The target is a GIN domain-containing protein from Zobellia roscoffensis.

Target sequence: MRTDLGNVKMYKNATAILEGTTYELYANLFENSKLKSEKLEAEAVYLTIEESATADVHPTKTIQLTSSGSARTHLYGEAKVEILDFLDTSELHKEK

Starting minibinder: DEASREAVLKLAEAFFQMLQEKFDEITMTSSQSDGVRIIKIIAEDDDGNEARVWIRVVNGIVRVKLESEDEDLEFEFPVN

Folding the sequences together gives this model.
């Protein structure tokens, strides 16, 4: 059994590209950070995204979203969505 | 105000999940008008059919508008 836990915290103008598979992905994005993880299949995604950050994520079972500011989240896959907060001018996009 | 926030989020979550089953692309946005939070959901399928949902809470009343090419529905109910 493989237990891969992704934990990402991003600030300023950071950009990260993640690929592969994991059971859980915890991501906290702030400022102008960009997470490009559409090729990382994560069973459960726990995303906190704020300010002007952008995240591309591929949850295969669940995503829990806390969003504020003008943050933009792009979902790849057909996971169950739980929205804990969706403030200001947040955006959530389901991609084809 | 906590109950109002929870009601809006739970409804937004439910509509998003329901629309995921029938539409290919969904955009959900949050905004504020006169201190009232509005969540708007726009869904589109491959044929160009659209559904639009607006959710807001005003004075403890949840108001929902659903608009599509075939029908427009509005309903409201108290929080709780």
């Amino acid at each position: 059994m493989r237990t891969d836990l992704g934990n990402v915290k991003m600030y300023k103008n950071a950009t990260a590209i993640l690929e592969g598979t994991t059971y859980e992905l915890y991501a906290n994005l702030f400022e102008n950070s960009k997470l490009k993880s559409e090729k990382l299949e994560a069973e459960a995604v726990y995303l906190t995204i704020e300010e002007s950050a952008t995240a591309d994520v591929h949850p295969t079972k669940t995503i829990q979203l806390t969003s504020s500011g003008s943050a933009r989240t792009h979902l790849y896959g057909e996971a169950k969505v739980e929205i804990l907060d969706f403030l200001d001018t947040s955006e959530l996009h389901k991609e084809k | 105000d906590e109950a109002s926030r929870e009601a809006v989020l739970k409804l937004a979550e439910a509509f998003f999940q329901m629309l995921q089953e029938k539409f290919d692309e969904i955009t959900m946005t949050s905004s504020q008008s006169d201190g009232v939070r509005i969540i708007k959901i726009i869904a589109e399928d491959d044929d160009g059919n659209e559904a639009r949902v607006w959710i807001r809470v005003v004075n403890g009343i949840v108001r929902v508008k659903l608009e599509s090419e075939d029908e427009d529905l509005e309903f409201e109910f108290p929080v709780n």

Every structure and outcome here is a computer prediction, with nothing measured in a lab.

Q: The starting design is the first template, the best design so far. Round 1 changes the binder with Leu9Ile, Glu25Gln and Asp46Glu. Leu9, in the first helix, grazes target residues Ile83 to Phe86, while Glu25 and Asp46 meet target Lys96. Is this version predicted to bind better?

A: No, they're on par, so the template stays. Ile9 settles against target Ile83 and Asp85, and Gln25 still meets Lys96. Glu46 loses the salt bridge to that lysine, at no evident net cost.

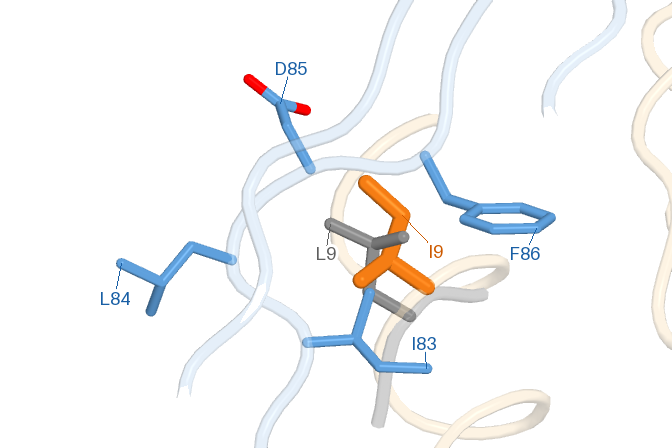
Leu9Ile beside target Ile83 to Phe86, with the old side chain gray, the new one orange and target residues blue. Throughout, dashed lines are the polar contacts of just the one model drawn; the description keeps to bonds found in a majority of the models.

Q: Round 2 tries Leu9Arg and Arg37Tyr. Arg37, on the binder's second strand, only brushes target Phe86 to Asp88. Which way does predicted binding move?

A: Neither way. Arg9 hydrogen-bonds to the target's Leu84 backbone and pairs with Asp85, and Tyr37 bonds to the Phe86 backbone. But binder Arg5 gives up those same links to Leu84 and Asp85, so one arginine may simply replace another.

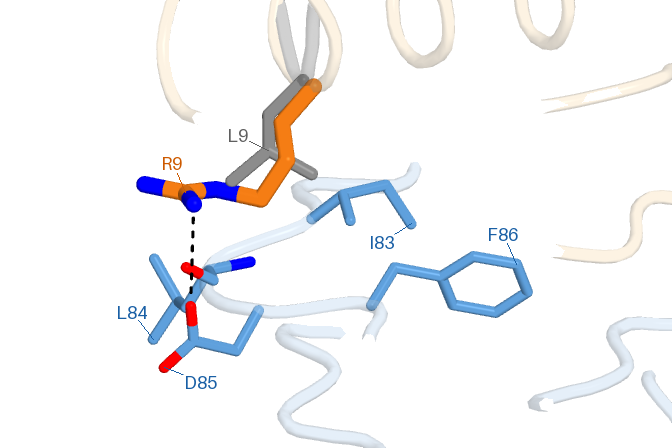
Leu9Arg beside target Ile83 to Phe86.

Q: Round 3 makes Met28Val and Ser31Pro in the binder's first strand. Met28 lies against target Ile83, Phe86 and Leu92, and Ser31 skims Asp88. What is the modelled outcome?

A: Binding is essentially unchanged. Val28 loses Ile83 but keeps the other two and the backbone pairing with Leu92, which may matter more than side-chain length. Pro31 makes no lasting contact.

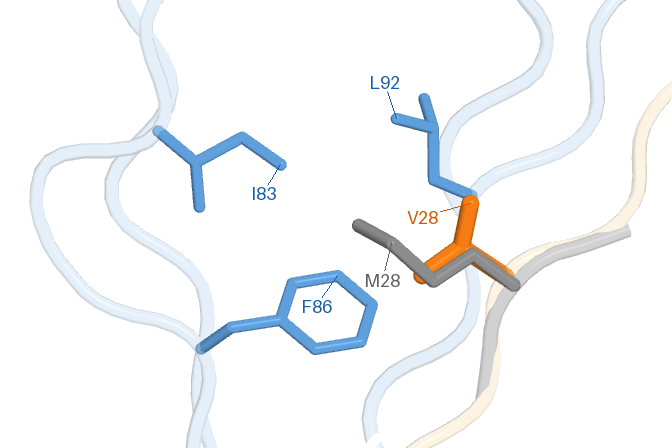
Met28Val with target Ile83, Phe86 and Leu92.

Q: Round 4 pairs Leu9Asn with Gln17Asn. Further along the helix from the loosely engaged Leu9, Gln17 rests on target Lys80 and hydrogen-bonds to the Val81 backbone. Does this reduce predicted binding?

A: No, it increases it greatly, and this becomes the template. Asn9 hydrogen-bonds to target Asp85 and the Leu84 backbone, while Asn17 keeps the Val81 bond and nestles against that residue. Short amides plausibly suit this exposed backbone, though the credit can't be divided between them.

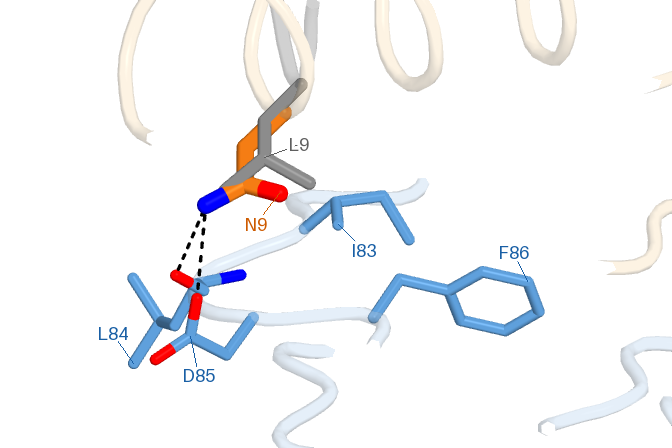
Leu9Asn beside target Ile83 to Phe86.

Q: Round 5 introduces Asp24Pro and Met28Ala. Asp24, in a binder loop, hovers near target Lys94 to Lys96, and Met28 covers the hydrophobic patch of Ile83, Phe86 and Leu92. Is this expected to beat the template?

A: No, it's about level. Pro24 is just as peripheral. Ala28 keeps only Phe86 and the backbone pairing with Leu92, again suggesting that methionine's bulk is dispensable.

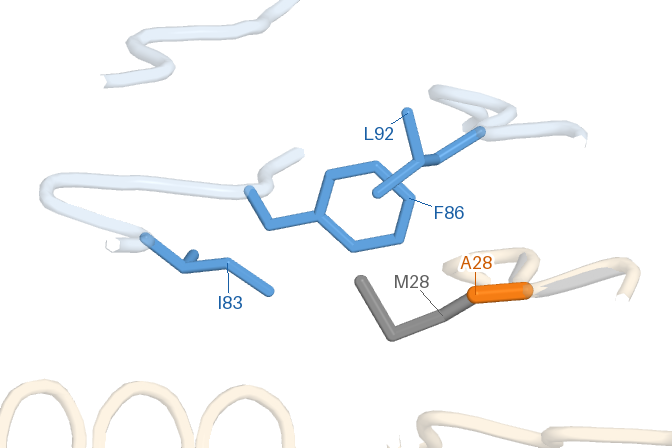
Met28Ala with target Ile83, Phe86 and Leu92.

Q: Round 6 combines Met28Ala with Gln20Met. The helix residue Gln20 hydrogen-bonds to the target's Ala79 backbone and leans on Lys94. In which direction does computed binding shift?

A: There is no real shift. Ala28 behaves as before, and Met20 trades the hydrogen bond for nonpolar contact with target Val81, perhaps an even exchange.

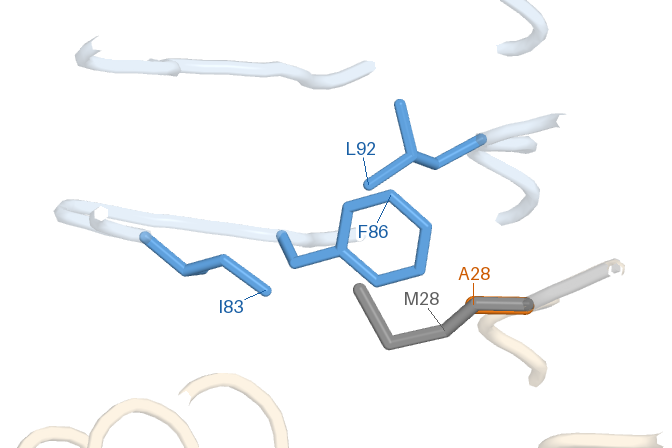
Met28Ala against target Ile83, Phe86 and Leu92.

Q: Round 7 brings Phe16Trp, Met28Val and Ser30Trp. The binder's Phe16 sits against target Leu75, Val81 and Leu92. Ser30, on the first strand, hydrogen-bonds to the backbone of Phe86, Asp88 and Ser90. How does predicted binding fare?

A: It is severely impaired, and the binder can't be placed reliably, so there are no new contacts to read. Val28 was tolerated earlier, which points to crowding by one or both tryptophans.

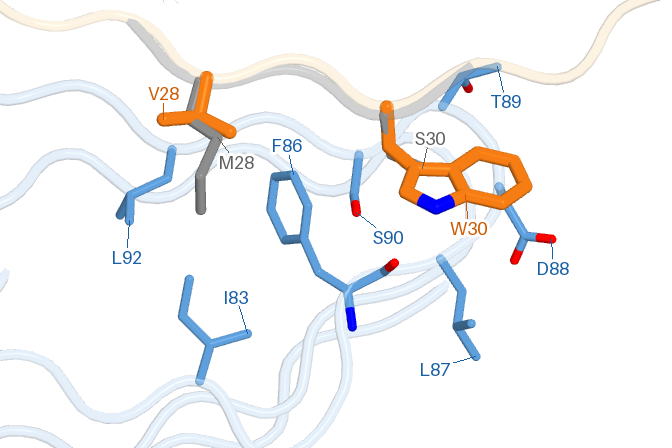
Ser30Trp and Met28Val near target Ile83, Phe86 to Ser90, and Leu92.

Q: Round 8 tests Lys10Phe, Asn17Asp and Ile39Gly. Lys10 grazes target Glu82, Asn17 bonds to the Val81 backbone, and Ile39, on the second strand, touches Phe86. Does modelled binding fall?

A: Yes, sharply. Asp17 loses the hydrogen bond, as expected of a carboxylate that can't donate one, and neither Phe10 nor Gly39 holds a contact. Glycine may also weaken the binder's sheet, so the blame could be shared.

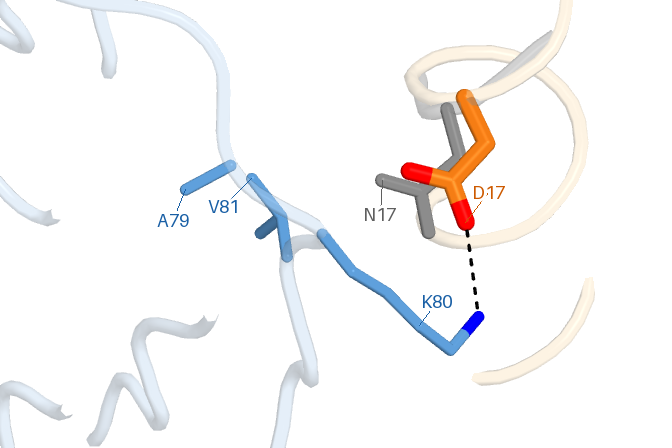
Asn17Asp near target Ala79, Lys80 and Val81.

Q: Round 9 makes Asn9His, Glu25Thr and Arg37Pro. In the template, Asn9 bonds to target Leu84 and Asp85, Glu25 lies loosely by Lys96, and Arg37 bonds to the Phe86 backbone. Is this a better binder in the prediction?

A: No, the two are comparable. His9 bonds to the target backbone at Leu84 and Phe86, and Thr25 touches Lys96. These gains may offset Pro37's lost contact and the lost salt bridge between binder Arg5 and target Asp85.

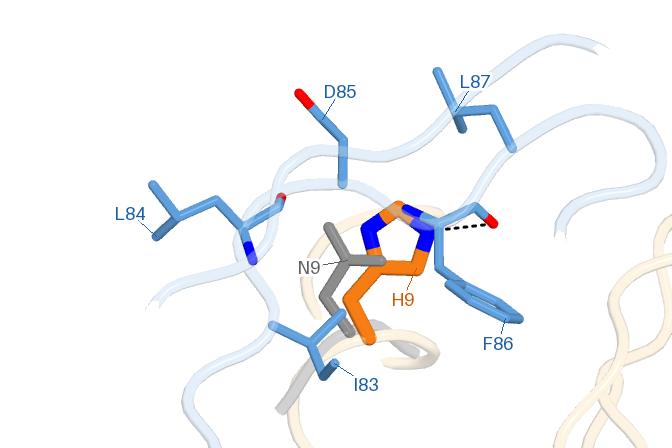
Asn9His beside target Ile83 to Leu87.

Q: Round 10 applies Phe16Leu and Ser30Lys. Phe16 spans target Leu75, Val81 and Leu92, and Ser30 bonds into the loop from Phe86 to Ser90. Does predicted binding go up or down?

A: Far down. Leu16 no longer reaches Leu75, and Lys30 touches Leu87 but loses the bond to the Asp88 backbone. Either could be responsible, though Phe16 also let go of Leu75 in round 6 without harm, which casts some suspicion on the lysine.

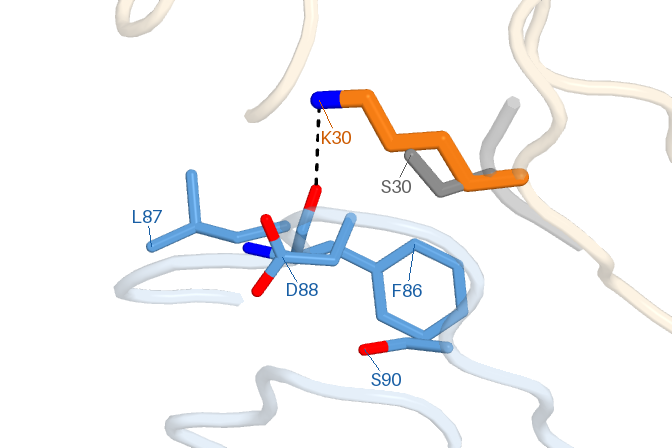
Ser30Lys with target Phe86, Leu87, Asp88 and Ser90.

Q: Round 11 joins Asp24Pro, Thr27Ile and Asn59Asp. Asp24 is marginal to the interface, Thr27 on the first strand touches and hydrogen-bonds to target His93, and the loop residue Asn59 has no stable target contact. What is the computed result?

A: Binding improves, making this the template. Ile27 lies against His93 without the hydrogen bond, Pro24 stays marginal, and Asp59 stays unengaged. Binder Gln20 gains a bond to target Lys94. Isoleucine and proline might steady the strand and its approach, but no substitution is isolated.

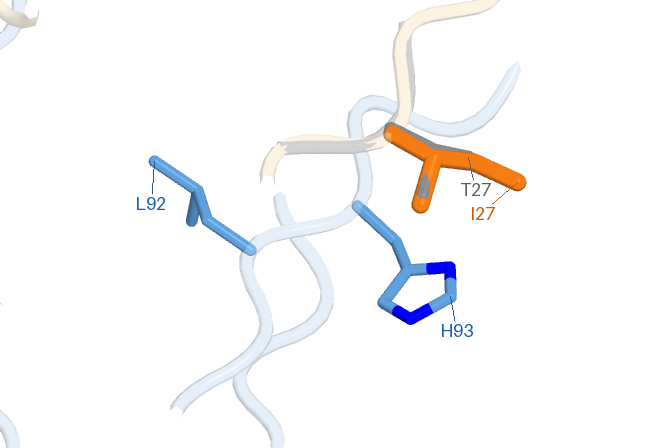
Thr27Ile beside target Leu92 and His93.

Q: Round 12 tries Gln20Lys and Ser30Thr. Gln20 bonds to target Ala79 and Lys94, and Ser30's hydroxyl to the backbone of Phe86 and Asp88. Is binding expected to weaken?

A: Yes, it weakens. Lys20 bonds to the Glu78 and Ala79 backbone but no longer to Lys94, a like charge. Thr30 touches the loop yet loses both hydroxyl bonds, suggesting that even an extra methyl may fit poorly here.

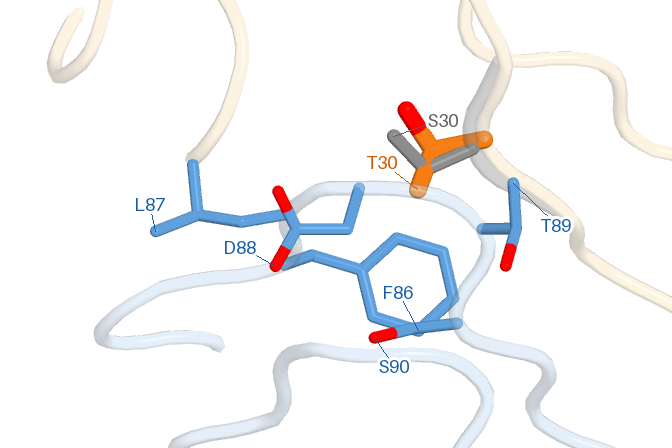
Ser30Thr beside target Phe86 to Ser90.

Q: Round 13 makes only Glu74Ala, on the binder's fifth strand, where the glutamate has no persistent target contact. Is this predicted to outdo the template?

A: Yes, it's the better binder and takes over as template. Ala74 doesn't engage the target either, so the contacts don't explain the gain.

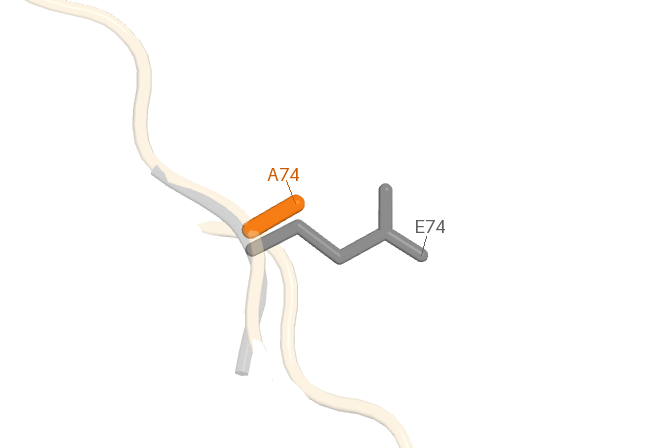
Glu74Ala, with no target residue close enough to draw.

Q: Round 14 couples Glu25Arg with Met28Ala. Glu25 now forms a salt bridge with target Lys96, and Met28 still covers Ile83, Phe86 and Leu92. Where does modelled binding head?

A: Steeply downward. Arg25 puts a positive charge next to Lys96, while Ala28 shows its familiar reduced contacts. That alanine was tolerated on an earlier template, as were neutral residues at 25, so repulsion is the likelier cause.

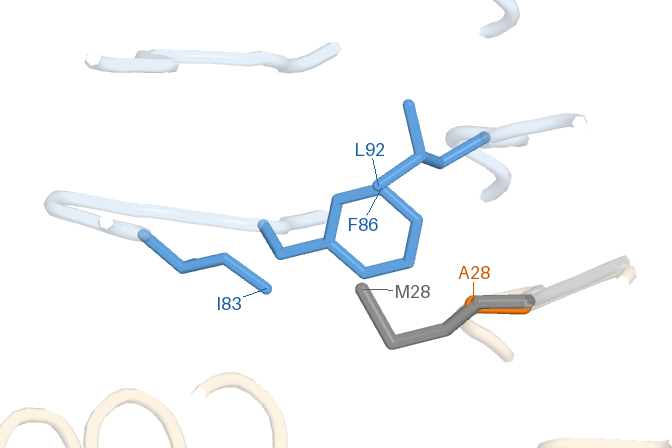
Met28Ala near target Ile83, Phe86 and Leu92.

Q: Round 15 tests Gln20Met alone, replacing the amide that bonds to target Ala79 and Lys94. What happens to predicted binding?

A: It is about unchanged. Met20 lies against Val81 and Lys94, and nonpolar contact apparently makes up for the missing hydrogen bonds.

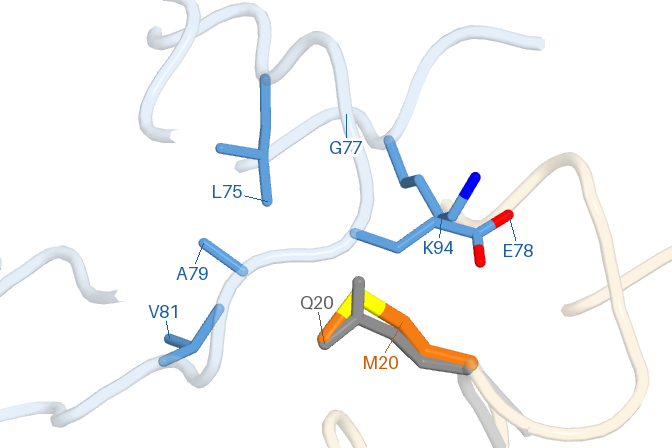
Gln20Met among target Leu75, Ala79, Val81 and Lys94.

Q: Round 16 makes Asn17Gln and Val58Glu. Asn17 touches and bonds to target Val81, while Val58, on the binder's third strand, has no lasting target contact. Does this lower computed binding?

A: Yes, it does. Gln17 keeps the backbone bond but rests on Lys80 instead, and binder Gln20 loses its bond to Lys94. This fits a preference for the shorter amide, though Glu58, still unengaged, could be disturbing the binder's fold.

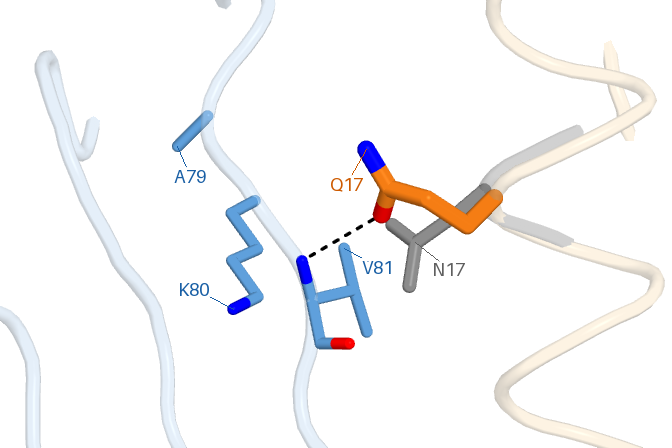
Asn17Gln near target Ala79, Lys80 and Val81.

The best design overall comes from round 13 and carries Leu9Asn, Gln17Asn, Asp24Pro, Thr27Ile, Asn59Asp and Glu74Ala. It is predicted to bind far better than the start, with a confidently modelled interface.

Final sequence: DEASREAVNKLAEAFFNMLQEKFPEIIMTSSQSDGVRIIKIIAEDDDGNEARVWIRVVDGIVRVKLESEDEDLAFEFPVN

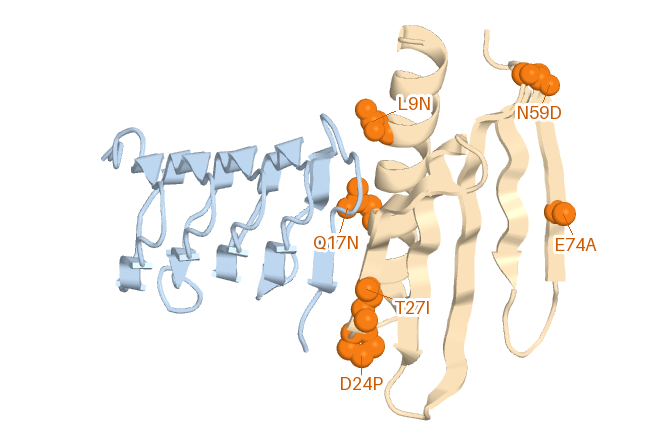
The final complex, with the target pale blue, the binder pale orange and side chains that differ from the start as orange spheres.

The predictions favor a binder that grips exposed target backbone from two sides. Its first strand pairs with target Ser90, Leu92 and Lys94 through positions 30, 28 and 26. Its helix offers hydrogen bonds to Val81, Ile83 and Leu84 from Asn17, Glu13 and Asn9, with histidine a plausible alternative at 9.

Between them, Phe16 covers the target's hydrophobic Leu75, Val81 and Leu92, and little Ser30 fits the Phe86 to Ser90 loop. Both are best kept, since every variant changing either fared worse, though always alongside other substitutions. There is more freedom at 28, which accepts smaller nonpolar residues, and at 20, which takes glutamine or methionine. The best design also has Pro24 and Ile27 along the target's end segment, and Asp59 and Ala74 outside the interface.

The predictions favor an acidic or neutral residue at 25, facing target Lys96. With the caveat that these changes came in combinations, they argue against positive charge at 20 or 25, aspartate at 17, glycine at 39, and anything larger than serine at 30.